Interviewer: A binder has to make a patch of protein surface give up its water, covering nonpolar atoms without stranding polar ones. Here that surface belongs to a DUF2288 domain-containing protein from Pseudomonadota, and the binder is a nanobody.

The target is: MNGTETPGEIYRAKINLETAQIAWKELQRFFAGGKALMVSADLDLVEVAFQISEDNAAQVQQWMVAGKLAKVTDQQAASWFEADAMVWAVVVSPWVLVQYSGRLQ

The starting nanobody is: QLQLVESGGGLVQAGGSMRLSCAASGTISNYYMGWHRQAPGKQRELVARILGDATYYDDSVKGRFTISRDNTKNTVYLQMNSLKVEDTAVYYCAAEDVRDDFSRSGGYDYWGQGTQVTVSS

Backbone model:
């Protein structure tokens, strides 16, 4: 590390590299286990993943009360499945965080 | 099984204040608590939510309403200031158990019976 990158910046970059666009149908094991988390389109998926990985309970609670972070509902999952939707996804074990980008496979 | 009972509703003049209470039959510290309202002919809408110290407010009530809780009394409050006629509705307390880490969007496990708030001009 030179003097311009912090450990947090490095870890965010790693999360960004591990973030992929994938068909929602490929994530059914996570959804079935209650481990798929929906991230609102107005949030930065990498930042959400970072704060969860850092156990930042205060920030996570704020997103939850605002309805911006929650388990994927049955209704949403069925809608994405029927549409053959593509999502941005990153794993923060044991969860997968997903964000719908408005694109179809 | 958690039971919720709202109280504190009634008639108030526009510009006035009112505090609603929601008494729970058990411990609420691990519950995602919310206030919703339903005006005649409209769908029920979220007003405010609280989890831990985190709060959320609908834009129509920000700066006028405050949600709070007292875990020792198992009670959630909604302080309503600068009331407007459009705040007239039945107000419902709702709770979701979040001991399994994350909330389920759009779902509440328990609802109260509601309390009427009528704001006269």
């Amino acid at each position: 590390m030179n003097g311009t990158e912090t450990p947090g910046e490095i870890y965010r970059a790693k999360i960004n590299l591990e973030t992929a666009q994938i068909a929602w149908k490929e994530l059914q094991r996570f959804f079935a286990g209650g481990k798929a988390l929906m991230v609102s389109a107005d949030l930065d998926l990498v930042e959400v993943a970072f704060q969860i990985s850092e156990d930042n309970a205060a920030q996570v609670q704020q997103w939850m009360v605002a309805g911006k972070l929650a388990k994927v509902t049955d209704q949403q999952a069925a809608s994405w499945f029927e549409a053959d939707a593509m999502v941005w996804a990153v794993v923060v074990s044991p969860w997968v965080l997903v964000q719908y980008s408005g694109r179809l496979q | 099984q958690l039971q919720l009972v709202e109280s504190g509703g009634g008639l108030v003049q526009a510009g006035g204040s009112m505090r609603l209470s929601c008494a729970a039959s058990g411990t609420i510290s691990n519950y995602y608590m919310g206030w919703h309202r339903q005006a005649p002919g409209k769908q029920r809408e979220l007003v405010a939510r609280i989890l831990g110290d985190a709060t959320y407010y609908d834009d129509s009530v920000k700066g006028r309403f405050t949600i709070s809780r007292d875990n020792t009394k198992n009670t959630v409050y909604l302080q309503m200031n600068s009331l407007k006629v459009e705040d007239t509705a039945v107000y419902y307390c709702a709770a979701e158990d979040v001991r399994d880490d994350f909330s389920r969007s759009g779902g509440y496990d328990y609802w109260g019976q509601g309390t009427q708030v009528t704001v006269s001009s």

How should we read the results?

Designer: Structures and binding outcomes alike are computed, with nothing measured. Numbering is sequential along each chain and follows no antibody scheme.

Interviewer: What does Tyr32 to Ile, in CDR1, do?

Designer: Predicted binding is far stronger. The start has no reliable placement on the target, whereas this variant settles with Ile32 against the target's Met64. A smaller aliphatic side chain may fit beside that nonpolar residue more easily than a phenol ring. This becomes the working design.

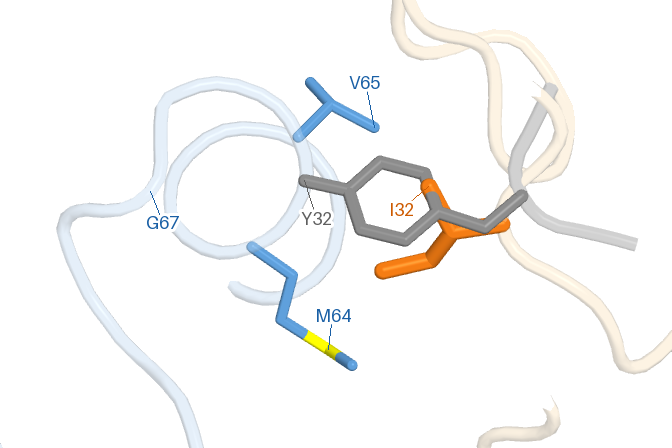
Tyr32 to Ile, with the old side chain gray, the new one orange, and target Met64, Val65 and Gly67 blue. Only one of the repeated predictions is pictured each time, with dashes for its possible hydrogen bonds; only those that persist from model to model count as bonds in the text.

Interviewer: And Ala54 to Ser, in CDR2?

Designer: It gives weaker predicted binding, so alanine stays. Both residues rest against Gln61, Gln62 and Val65 on a target helix. The hydroxyl may lose water there without gaining a hydrogen bond in return.

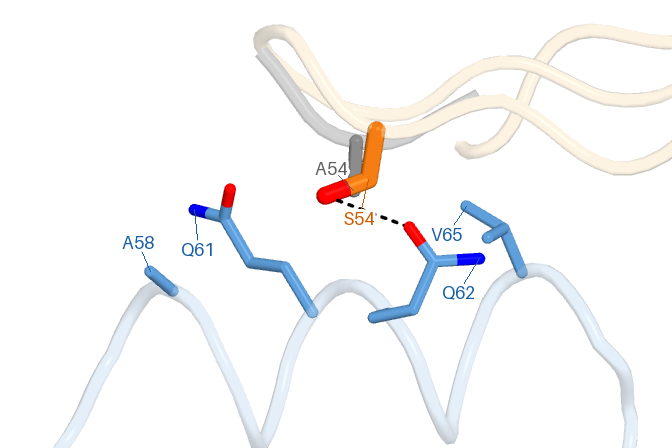
Ala54 to Ser beside target Ala58, Gln61, Gln62 and Val65.

Interviewer: What about Tyr56 to Ile, in the same loop?

Designer: Predicted binding is about the same. Either side chain covers the target's Val65 and Ala66, suggesting that nonpolar contact matters more here than the ring or its hydroxyl. The working design keeps tyrosine.

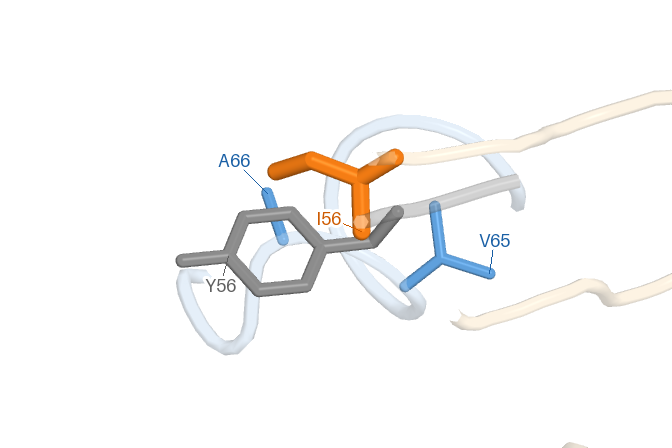
Tyr56 to Ile with target Val65 and Ala66.

Interviewer: How does Ala54 to His fare?

Designer: Far weaker binding is predicted, and the replacement is dropped. Alanine fits against the target helix, but with histidine no dependable arrangement emerges. The ring is probably too large for the space.

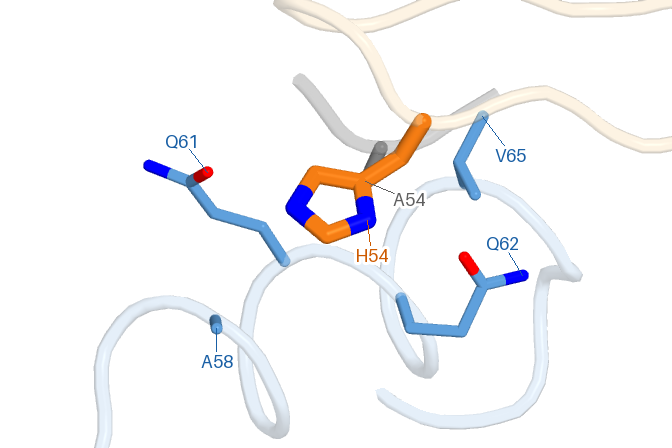
Ala54 to His near target Ala58, Gln61, Gln62 and Val65.

Interviewer: What happens with Tyr56 to Asp?

Designer: Predicted binding becomes far weaker, so tyrosine remains. The nanobody loses its clear placement. A short, charged side chain is presumably a poor cover for the target's nonpolar Val65 and Ala66.

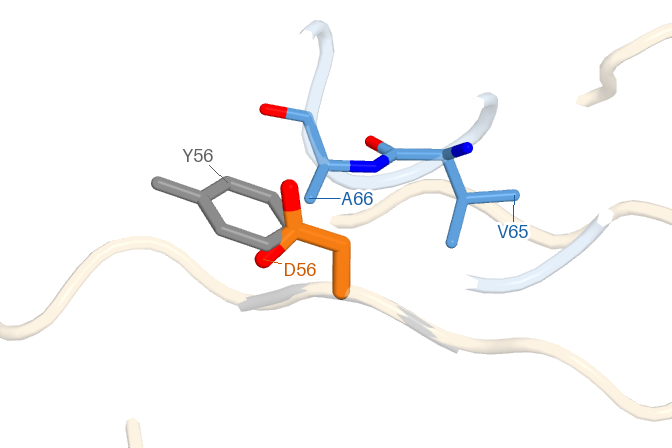
Tyr56 to Asp, laid onto the earlier design's pose, with target Val65 and Ala66.

Interviewer: This round pairs Leu51 to Ile with Asp53 to Leu, both in CDR2. What follows?

Designer: Together they make predicted binding far weaker, and neither is kept. In the working design, Leu51 lies against the target's Gln61 and Met64, while Asp53 only grazes that glutamine. The variant has no trustworthy placement. Altered branching or the lost charge could be responsible, and this round cannot separate them.

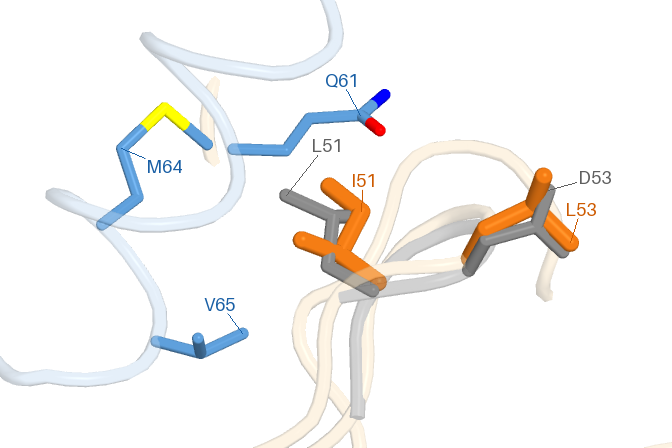
Leu51 to Ile and Asp53 to Leu, with target Gln61, Met64 and Val65.

Interviewer: And Ala54 to Ile?

Designer: Predicted binding is weaker, so alanine stays. Isoleucine still meets the target's Gln61, Gln62 and Val65, but the binder's Leu51 trades its contact with target Met64 for Val65. The extra bulk seems to disturb the neighbouring fit.

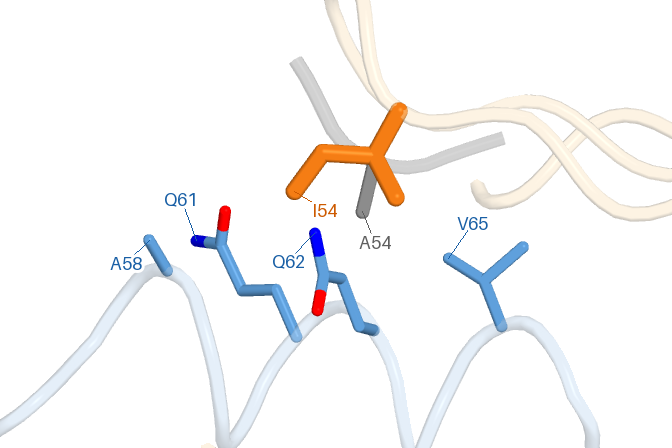
Ala54 to Ile alongside target Ala58, Gln61, Gln62 and Val65.

Interviewer: What does Gly52 to Leu do in CDR2?

Designer: The prediction is far weaker binding, and glycine is retained. It only brushes the target's Gln61, yet leucine leaves the complex uncertain. The loop may need a backbone shape that glycine allows, or simply lack room for a side chain.

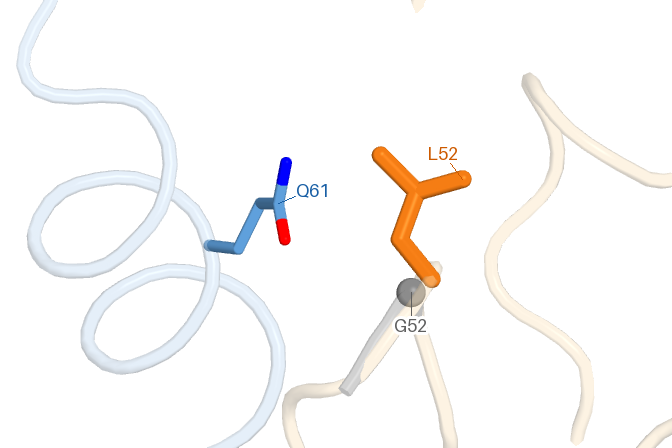
Gly52 to Leu with target Gln61.

Interviewer: How about Ala54 to Tyr together with Arg104 to Tyr, in CDR3?

Designer: Predicted binding is far weaker, and both are set aside. Beforehand, Ala54 sits on the target helix and Arg104 skims the target's Thr73 and Asp74. Afterwards there is no convincing placement. Crowding at position 54 would agree with the histidine result, but losing the arginine may contribute.

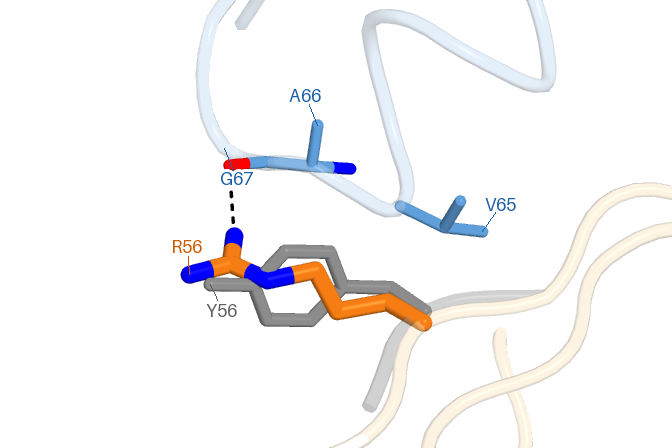
Tyr56 to Arg with target Val65, Ala66 and Gly67.

Interviewer: Before that pair in the order of rounds comes Tyr56 to Arg. How does it compare with the working design?

Designer: Its predicted binding is weaker, so tyrosine stays. Arginine preserves the contacts with target Val65 and Ala66 and adds a hydrogen bond to the latter's backbone. That bond may not repay the cost of bringing a charge to a nonpolar patch.

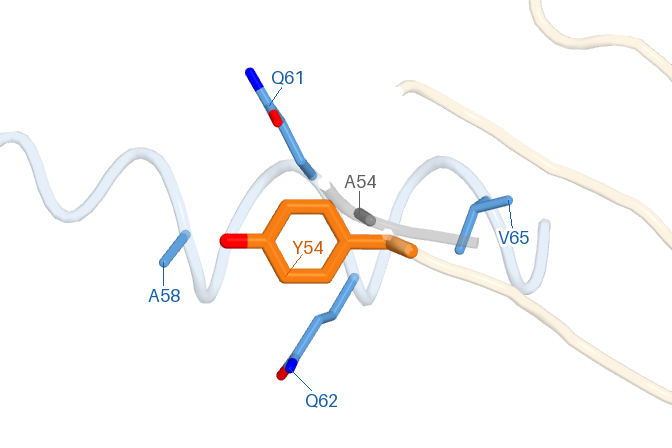
Ala54 to Tyr, from the paired round, with target Ala58, Gln61, Gln62 and Val65.

Interviewer: What comes of Ile50 to Phe, in CDR2?

Designer: Far weaker predicted binding, so isoleucine remains. It makes only slight contact with the target's Val65, yet phenylalanine leaves no reliable complex. The contacts don't explain this, though the ring might distort the loop.

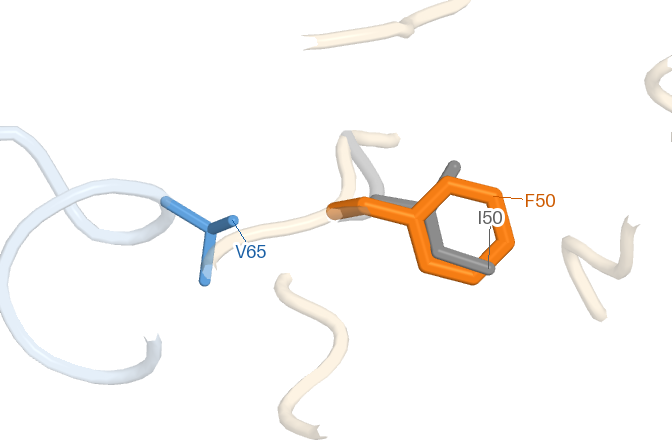
Ile50 to Phe, laid onto the earlier design's pose, with target Val65.

Interviewer: And Thr55 to Asn, also in CDR2?

Designer: Predicted binding is essentially unchanged, and threonine is kept. Both small polar residues just reach the target's Gln62 and Val65, so the exchange probably alters little.

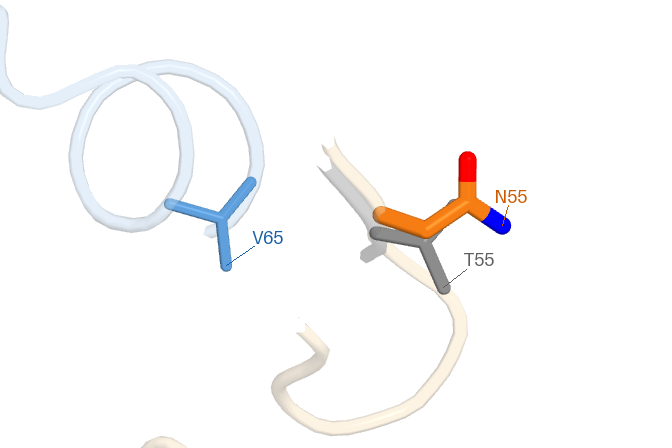
Thr55 to Asn near target Val65.

Interviewer: What about Ile32 to Met in CDR1, with Gly107 to Asp in CDR3?

Designer: Predicted binding is stronger, and both enter the working design. Where Ile32 meets the target's Met64, Met32 lies against its Val65. Position 107 has no consistent target contact in either form. Flexible methionine may suit the helix surface, but neither replacement can be credited alone.

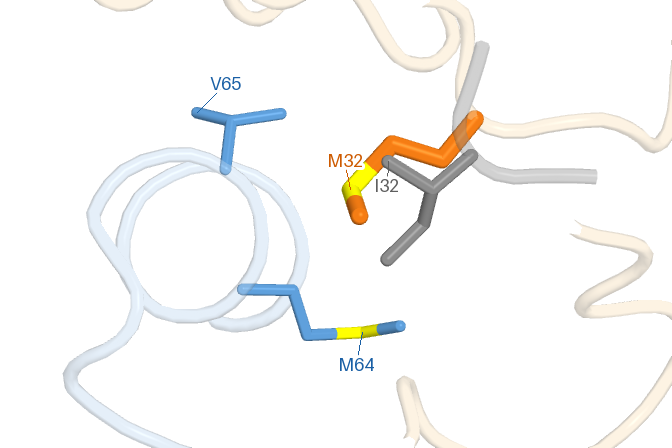
Ile32 to Met with target Met64 and Val65.

Interviewer: How does Phe102 to Leu, in CDR3, turn out?

Designer: It yields weaker predicted binding, so phenylalanine stays. The ring nestles among the target's Leu37, Val60, Met64, Leu69 and Trp95, whereas leucine merely grazes its Lys71. The nanobody shifts and loses two links to that lysine, a salt bridge from Asp101 and a backbone hydrogen bond from Ser103. The ring appears to anchor the loop in a hydrophobic pocket.

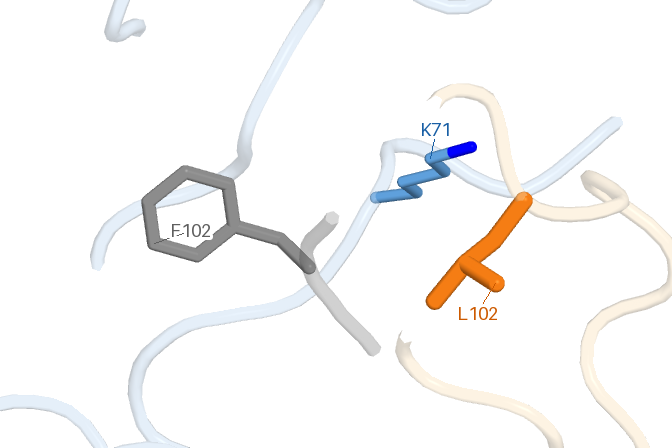
Phe102 to Leu, with the old binder laid onto the new pose, beside target Lys71.

Interviewer: And Ser105 to Gly, in the same loop?

Designer: Stronger binding is predicted, and the replacement is carried forward. Serine lightly touches the target's Ala70, Lys71 and Thr73, and glycine only Ala70. Meanwhile the binder's Ser103 gains contact with target Met64 as the binder's Val98 loses it. Glycine may let the loop settle more comfortably.

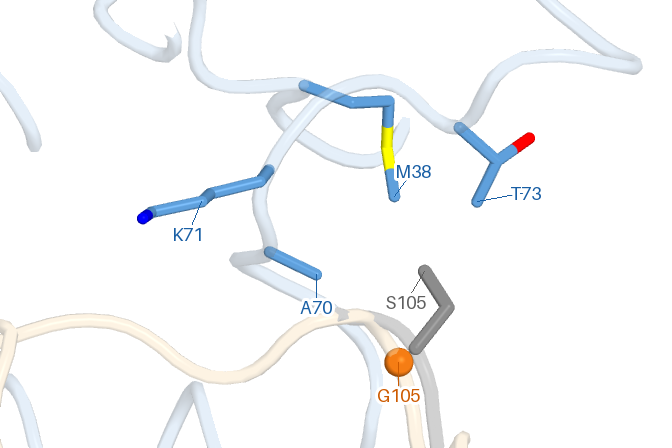
Ser105 to Gly with target Met38, Ala70, Lys71 and Thr73.

Interviewer: What does Glu96 to Ser do in CDR3?

Designer: Predicted binding is weaker, and glutamate stays. Neither residue makes lasting contact with the target, but the binder's Ser103 loses its contact with target Met64. Glutamate may support the loop's shape indirectly.

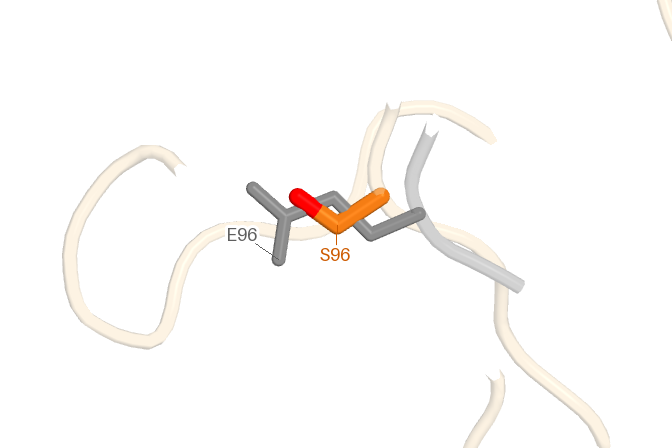
Glu96 to Ser, with no target residue close enough to be drawn.

Interviewer: Which design comes out best overall?

Designer: The one carrying Tyr32 to Met, Ser105 to Gly and Gly107 to Asp. Its predicted binding is far stronger than the start's, and its interface is modelled with confidence.

Its sequence is: QLQLVESGGGLVQAGGSMRLSCAASGTISNYMMGWHRQAPGKQRELVARILGDATYYDDSVKGRFTISRDNTKNTVYLQMNSLKVEDTAVYYCAAEDVRDDFSRGGDYDYWGQGTQVTVSS

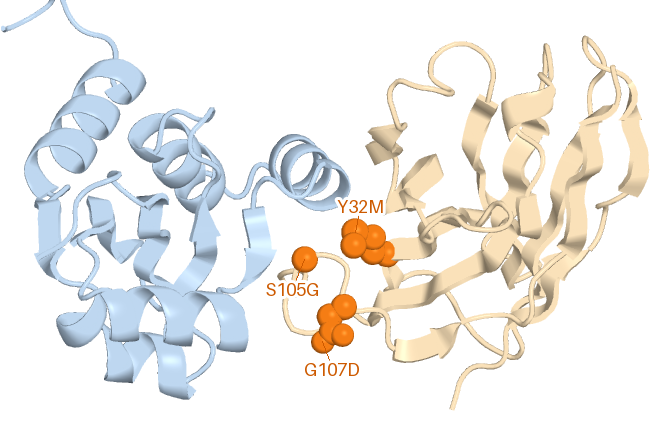
The final complex, with the target pale blue, the binder pale orange, and side chains that differ from the start as orange spheres.

Interviewer: So what does this target want from a binder?

Designer: The predictions favor an aromatic anchor, Phe102, among the target's Leu37, Ile52, Val60, Met64, Leu69 and Trp95. Beside it, the binder's Ser103 touches target Met64 and pairs backbone to backbone with target Lys71.

They also favor nonpolar cover along the target helix from Gln61 to Ala66. On the binder, that means methionine or isoleucine at 32, leucine at 51, a small alanine at 54, and tyrosine or isoleucine at 56. The binder's Arg49 adds a hydrogen bond to the backbone of target Val65, though no round varies it.

Ile50, Gly52, Glu96 and Gly105 in the binder are preferred despite little direct contact, perhaps for loop shape. The things to avoid are tyrosine at 32, added bulk at 50, 52 or 54, a hydroxyl at 54, either charge at 56, and trading the ring at 102 for leucine.